Designing a minibinder against ribosomal RNA large subunit methyltransferase H

The starting design is a 79-residue minibinder with two helices, and it has no reliably predicted position on its target, the bacterial ribosomal RNA large subunit methyltransferase H.

Target sequence: MPIKICAVGYDKKDPLSQQAEDYLMRGGKRLGATIVPVAEAKRKKNQNDADHRQFEGEKLLAASERCYRIAMDARGKMFSSEQFASQLEKLQNQGQNIAFLIGGATGLSDDVKKTADLMLSLSPMTLPHRLALCFLSEQLYRCAEIWRGGPYHK

Starting design: HDDDEDLYRALLRFRQRLQRRLRARRARRRRGSSSFNFDDGDDDDDEAEEDEEEDERFAASLRFLAQMLAQLRRRMASQ

In silico complex, binder last:
């Protein structure tokens, strides 16, 4: 079952984004993860951060229709690497199409948080979205290594 | 062991990988540029501008990681 990472403001020329792609490629077919770019809200003089979050949130939800949605948020549930790998495998065995949702600079809308099936945290520290993407990708590669007993995870 | 230390180590690893990639790109450009080309075309200027732009993206990413590492170090030291 393919995994989507729906990322607001994805820039394929960014070296951290390219590093994230490398982690996902190393996860192979078993991981089957791809980045789905989501449009970033453009600055307009009559819009505030909440308007930007709402626009980006609508695009994130549209990109993840019929998916098990995992919203990335510092206040989400934290897992060990083994627990994360086990949770993903369980969802895949249930036939879920998994979508990770990474907000832009203004964060996730309330609608995204309310609609998500799971809120996940990679760190108690709030991570900028470029770094969150790279860190999530590394953790997904680690899951694939755990599933196949590879040497990357000790 | 805490989550801040794990993040700190991950950021160091990301920085090291970016530094290695930048060094490898520069080495490839040095090997390519050791063959002399006639300096009569806009193509040489366009290629140099693209290389400079890529170098600036790497530099910006390395500065970003340095700022995050410094912020995290201070957070860990204030505990």
């Amino acid at each position: 079952m393919p995994i989507k990472i729906c990322a607001v403001g994805y820039d394929k020329k960014d070296p951290l984004s390219q590093q994230a792609e490398d982690y996902l490629m190393r996860g192979g077919k078993r991981l089957g993860a791809t980045i789905v770019p989501v449009a970033e809200a453009k600055r307009k003089k009559n819009q505030n951060d909440a308007d930007h979050r709402q626009f980006e949130g609508e695009k994130l939800l549209a990109a993840s229709e019929r998916c098990y949605r995992i919203a990335m948020d510092a206040r989400g549930k934290m897992f060990s690497s083994e627990q994360f790998a086990s949770q993903l495998e369980k969802l895949q065995n249930q036939g879920q199409n998994i979508a990770f949702l990474i907000g832009g600079a203004t964060g996730l809308s309330d609608d995204v948080k309310k609609t998500a099936d799971l809120m996940l945290s990679l760190s108690p520290m709030t991570l900028p979205h470029r770094l969150a993407l790279c860190f999530l990708s590394e953790q997904l590669y680690r899951c694939a290594e755990i599933w196949r007993g590879g040497p990357y995870h000790k | 062991h805490d989550d801040d230390e794990d993040l700190y180590r991950a950021l160091l690893r990301f920085r090291q990988r970016l530094q290695r990639r930048l060094r490898a790109r520069r080495a490839r450009r040095r090997r390519g540029s050791s063959s002399f080309n006639f300096d009569d075309g806009d193509d040489d200027d366009d290629e140099a501008e693209e290389d400079e732009e890529e170098d600036e993206r790497f530099a910006a990413s390395l500065r970003f990681l340095a700022q995050m590492l410094a912020q995290l170090r201070r957070r860990m030291a204030s505990q």

All structures and outcomes here come from computation, with nothing measured at the bench. Each trial makes one or two swaps in the binder and is compared with the working design, the best one so far.

1. Problem: What happens with L11F/R57H, one swap in each helix? Solution: The variant ranks lower, and neither swap is kept. Binder Leu11 becomes a larger aromatic residue and Arg57 a shorter, mostly neutral one. Neither version has a dependable placement on the target, so contacts cannot explain the drop or assign it to either swap.

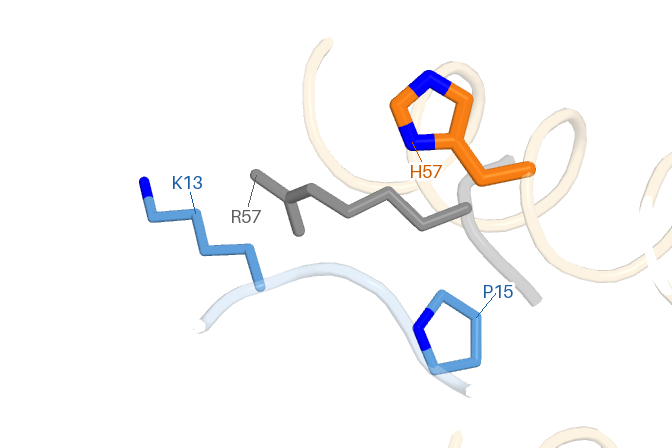
R57H near target Lys13 and Pro15, with the old side chain gray, the new one orange and target residues blue. The close-ups each come from a single predicted structure, whose polar contacts are dashed; the text goes by what most predictions agree on, which may be fewer bonds.

2. Problem: How does S61D, in the second helix, compare? Solution: The modelled interaction gets weaker, so binder Ser61 stays. Aspartate adds a negative charge and is a mediocre helix former, but with the binding position still uncertain, the cause is unknown.

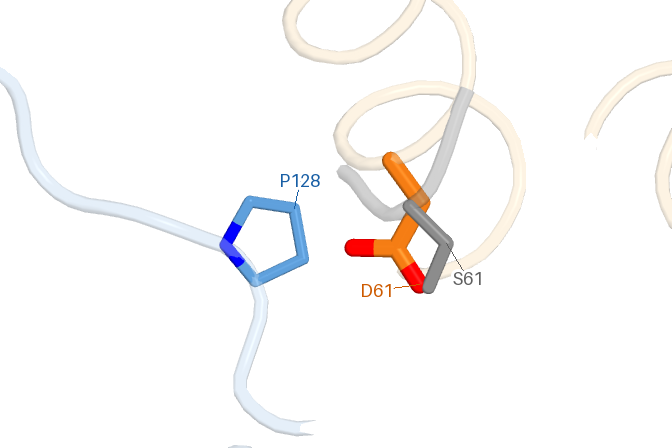
S61D near target Pro128, with the old binder overlaid on the new pose.

3. Problem: What does L7W do in the first helix? Solution: The ranking is essentially unchanged, and binder Leu7 is retained. Tryptophan offers much more hydrophobic surface, yet the binder still finds no settled place on the target.

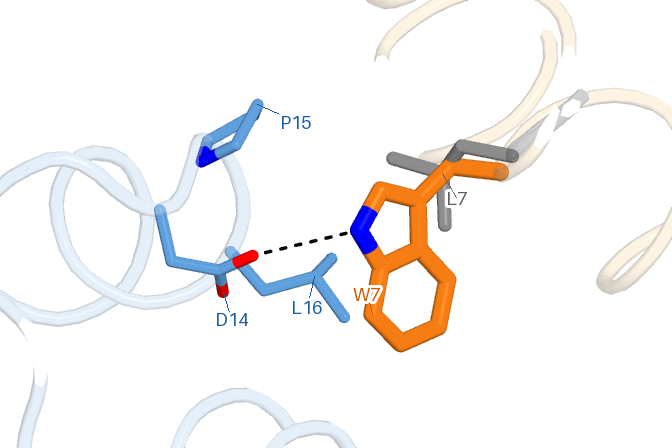
L7W near target Asp14, Pro15 and Leu16, with the old binder overlaid on the new pose.

4. Problem: Does R57K, in the second helix, make a difference? Solution: The variant is expected to be a weaker binder and is set aside. Lysine keeps the positive charge of binder Arg57 but lacks its flat guanidinium group. There are no trustworthy contacts to show why that might matter.

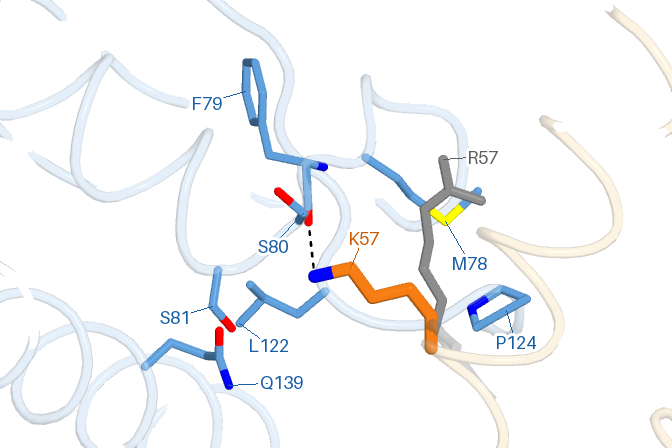
R57K near target Met78, Phe79, Leu122 and Gln139, with the old binder overlaid on the new pose.

5. Problem: What follows from L11P in the first helix? Solution: It ranks lower, and the starting sequence remains the working design. Proline cannot donate a backbone hydrogen bond, so it may disturb the helix at binder position 11. Neither version docks convincingly enough to suggest more.

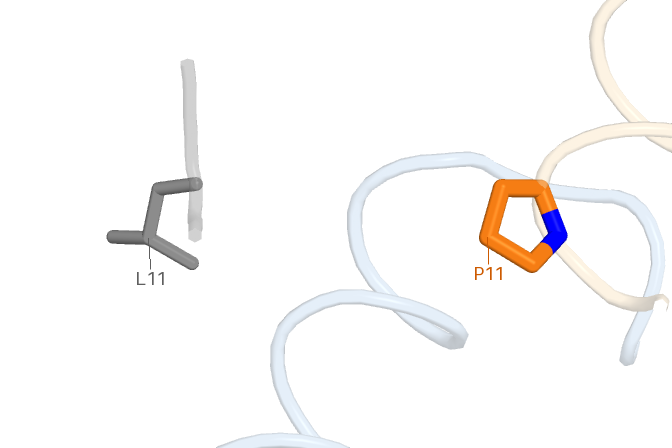
L11P, with the old binder overlaid on the new pose and no target residue close enough to draw.

6. Problem: How does the design respond to D3A/M68F, one swap in each helix? Solution: It ranks far higher and becomes the working design. A well-defined pose now appears, in which binder Ala3 rests against target Pro124, and binder Phe68 lies against target Met125, Leu127, Pro128 and Leu131. Removing a charge beside a proline and setting a rigid ring on a hydrophobic patch both make chemical sense. Because the swaps arrive together, neither can claim the gain alone.

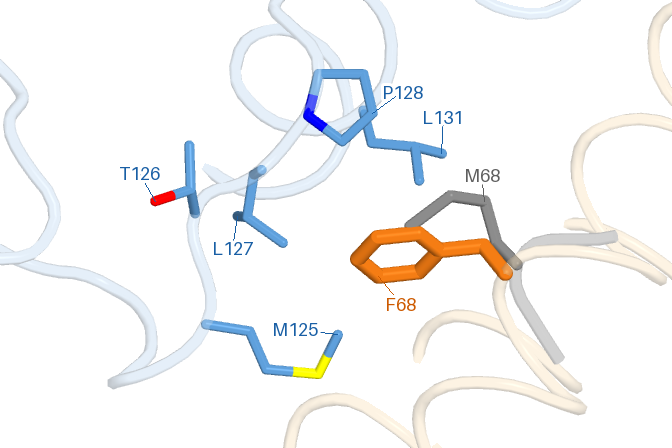
M68F with target Met125, Thr126, Leu127, Pro128 and Leu131.

7. Problem: What is the effect of A3G, near the start of the first helix? Solution: The modelled interaction weakens, so Ala3 is kept. The methyl group of binder Ala3 touches target Pro124, whereas glycine only grazes target Met78. The loss of this small nonpolar contact, perhaps with some fraying of the helix, probably explains the decline.

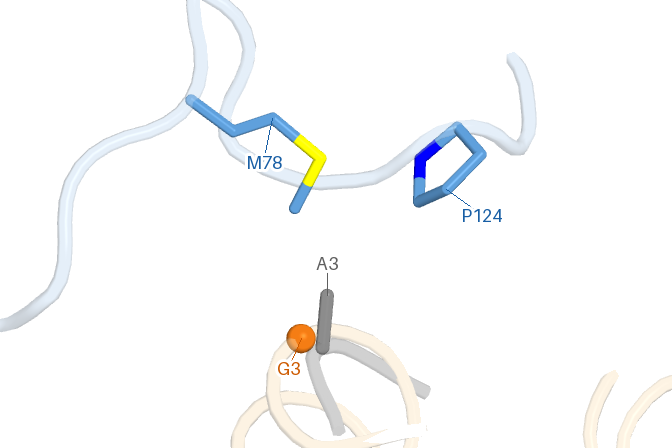
A3G with target Met78 and Pro124.

8. Problem: Where does S61G, in the second helix, leave the design? Solution: It is expected to be a much weaker binder, and the swap is dropped. Binder Ser61 hydrogen-bonds to target Asp14 and Arg130, while the glycine variant has no dependable pose. Glycine removes the hydroxyl and makes the backbone more flexible, and either change could be responsible.

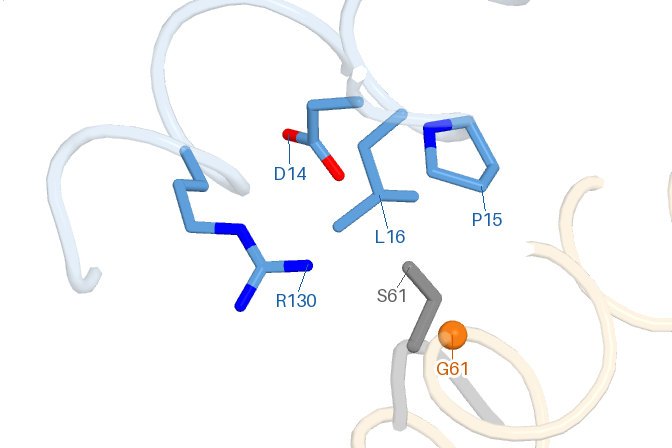
S61G with target Asp14, Pro15, Leu16 and Arg130.

9. Problem: How does L72Y fare, late in the second helix? Solution: The variant ranks far lower and is discarded. Binder Leu72 leans on target Met125, and with tyrosine the binder's placement becomes uncertain. A longer, rigid side chain with a polar tip may fit poorly here, although one lost contact hardly explains so large a fall.

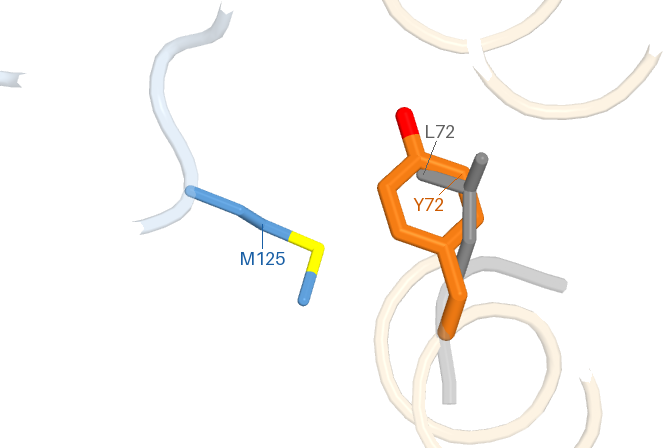
L72Y with target Met125.

10. Problem: What comes of D4W, early in the first helix? Solution: The modelled interaction gets stronger, and Trp4 joins Ala3 and Phe68 in the working design. Binder Asp4 only skims target Ser123 and Pro124, whereas tryptophan settles against Pro124 and Met125. Its broad ring probably suits this nonpolar stretch of loop better than a carboxylate does. Elsewhere, binder Leu7 gains contact with target Pro124 and binder Arg17 gains a hydrogen bond to target Tyr23, while binder Arg75 loses touch with target Met125.

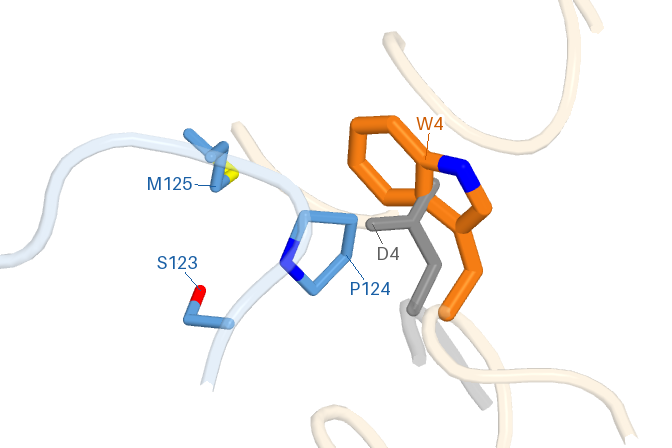
D4W with target Ser123, Pro124 and Met125.

11. Problem: What does L18F change in the first helix? Solution: The variant is expected to be a far weaker binder, so Leu18 stays. Binder Leu18 nestles against target Pro15, Leu16 and Gln19, and the phenylalanine version cannot be placed reliably. Both side chains are hydrophobic, which suggests that shape matters more here than added nonpolar bulk.

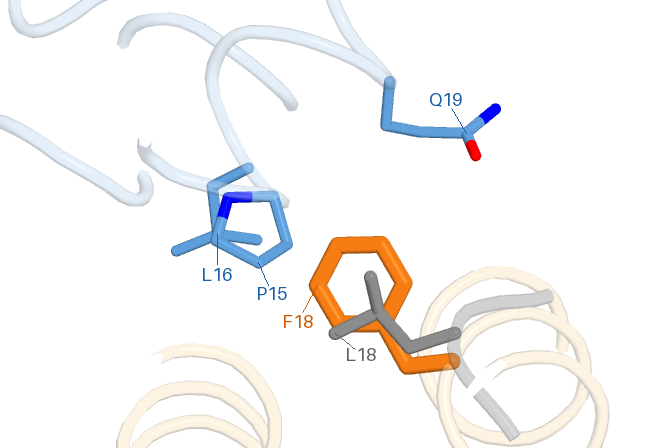
L18F with target Pro15, Leu16 and Gln19.

12. Problem: How does R13K, in the first helix, turn out? Solution: The modelled interaction becomes much weaker, and Arg13 is retained. Binder Arg13 forms a salt bridge with target Glu138, despite lying near the positive target Arg142. With lysine the pose is no longer well defined. Since the charge is unchanged, arginine's reach or its several hydrogen-bond donors may be what counts.

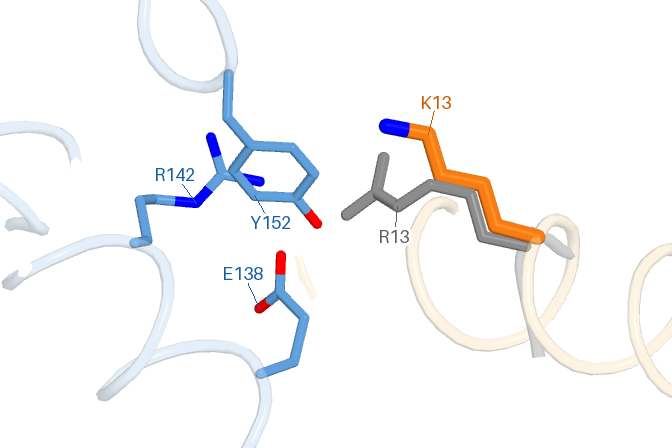
R13K with target Glu138, Arg142 and Tyr152, the variant overlaid on the earlier pose.

13. Problem: What happens when R57T/F68L alters two sites in the second helix? Solution: The design ranks much lower, and both swaps are rejected. Binder Arg57 lies against target Lys13 and Pro15, while binder Phe68 covers target Met125, Leu127, Pro128 and Leu131. The variant has no clear pose. Threonine would ease the like-charge pairing with Lys13, but both replacements are smaller and may give up useful packing. Their separate effects cannot be told apart.

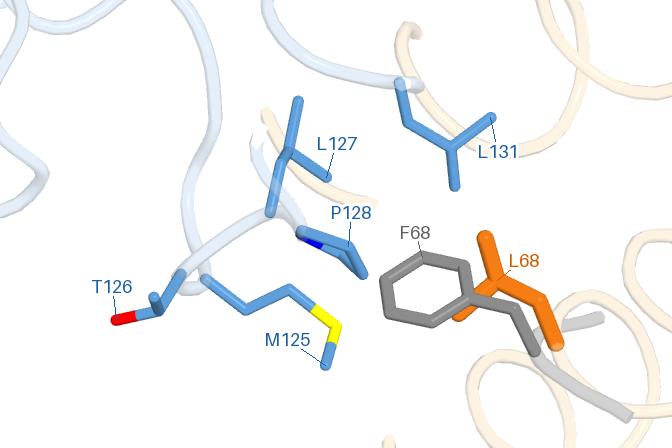
F68L with target Met125, Leu127, Pro128 and Leu131, the variant overlaid on the earlier pose.

14. Problem: How does the second helix take F64W? Solution: A much weaker binder is predicted, so Phe64 remains. Binder Phe64 sits among target Leu16, Pro128, Arg130 and Leu131, and with tryptophan the docking becomes unreliable. A site with neighbours on several sides may have no room for the larger double ring.

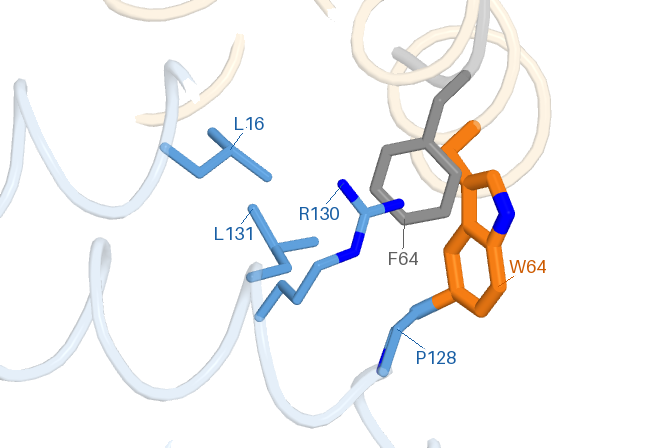
F64W with target Leu16, Pro128, Arg130 and Leu131.

15. Problem: What is the result of L7F/R17I, both in the first helix? Solution: The pair ranks far lower and is not carried forward. Binder Leu7 fits against target Pro124, Leu127 and Phe135. Binder Arg17, though near the positive target Arg26, makes a salt bridge with target Asp22 and both touches and hydrogen-bonds to target Tyr23. The variant has no settled pose. Isoleucine cannot make those polar bonds and phenylalanine may crowd its site, so either swap could be to blame.

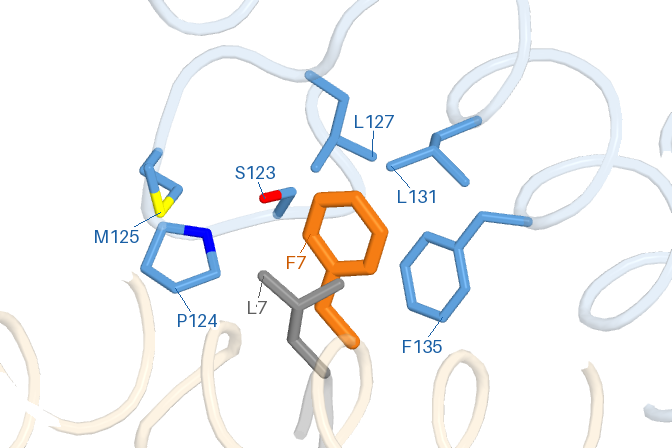
L7F with target Pro124, Leu127, Leu131 and Phe135, the variant overlaid on the earlier pose.

16. Problem: What does R13I/R17K do to the first helix? Solution: The modelled interaction weakens sharply, and both arginines stay. Binder Arg13 pairs with target Glu138, and binder Arg17 with target Asp22 and Tyr23, but the variant's position is uncertain. Isoleucine cannot form a salt bridge, and lysine may not reach both of Arg17's partners. Trial 12 shows that position 13 is sensitive by itself, whereas Arg17 has only been changed alongside another residue.

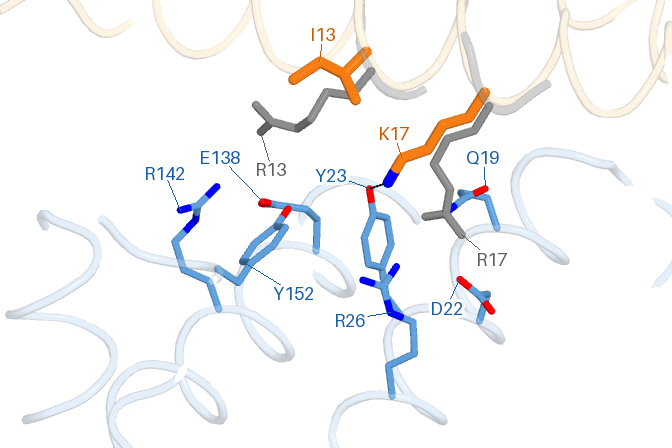
R13I/R17K with target Asp22, Tyr23, Arg26, Glu138 and Arg142.

17. Problem: How does L18V compare in the first helix? Solution: It is expected to be a much weaker binder, leaving the working design as it is. Binder Leu18 reaches target Pro15, Leu16 and Gln19, while the valine variant lacks a reliable pose. Valine is shorter and less comfortable in a helix. With the larger phenylalanine also ranking far lower, this site appears to favor leucine's particular size and shape.

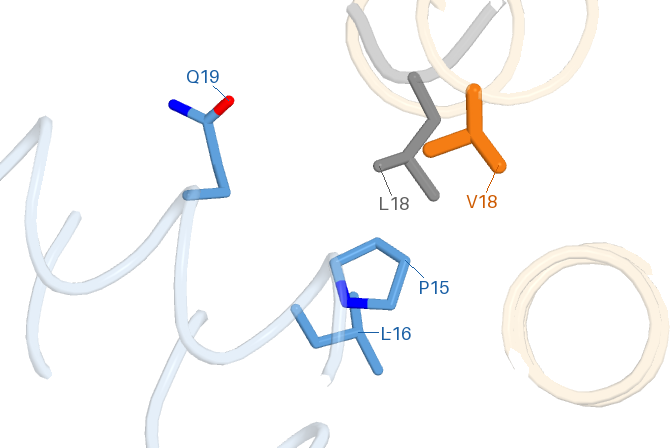
L18V with target Pro15, Leu16 and Gln19.

18. Problem: What follows from D6R, early in the first helix? Solution: The variant ranks higher and becomes the working design. Binder Asp6 has no consistent contact with the target. Arginine hydrogen-bonds to the backbone of target Phe79 and Leu122, as well as to Ser81 and Gln139, and it lies against Ser80, Leu122, Phe135 and Gln139. Binder Ala3 also gains contact with target Met78. Arginine's length and multiple donors probably let it engage polar groups that aspartate cannot.

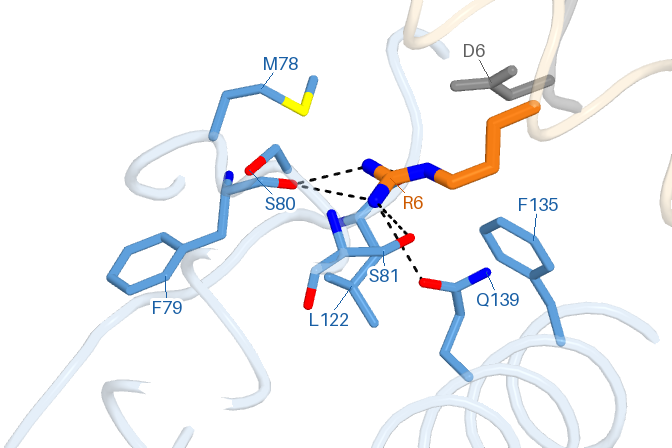
D6R with target Phe79, Ser80, Ser81, Leu122, Phe135 and Gln139.

The best design overall carries D3A/D4W/D6R/M68F. It ranks far higher than the start, and its interface is predicted with confidence.

Final design: HDAWERLYRALLRFRQRLQRRLRARRARRRRGSSSFNFDDGDDDDDEAEEDEEEDERFAASLRFLAQFLAQLRRRMASQ

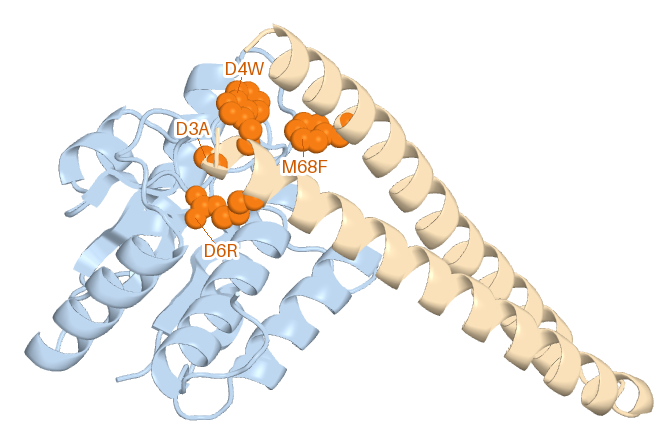
The whole final complex, with the target pale blue, the binder pale orange and the side chains that differ from the start as orange spheres.

The predictions favor a binder that covers the target's hydrophobic surface from Pro124 to Phe135 with both helices. On the binder, that means a small nonpolar Ala3, a broad aromatic Trp4 and Leu7 around target Pro124, with Phe64 and Phe68 against target Pro128 and Leu131. Binder Phe14, never varied, adds contact with target Tyr23, Cys134, Phe135 and Glu138, and a leucine at binder position 18 suits target Pro15 and Leu16.

Around this core, the predictions favor well-placed hydrogen-bond donors: binder Arg6 for the backbone of target Phe79 and Leu122, binder Arg17 for target Asp22 and Tyr23, and binder Ser61 for target Arg130. Arginine is also preferred to lysine at binder position 13, although its salt bridge to target Glu138 is not seen in the final model.

The predictions disfavor glycine at binder positions 3 and 61, larger rings at 64 and 72, and either phenylalanine or valine at 18. Even conservative swaps can be costly at snug sites, while the single swaps that improve the ranking replace aspartates that barely engage the target with side chains long enough to reach it.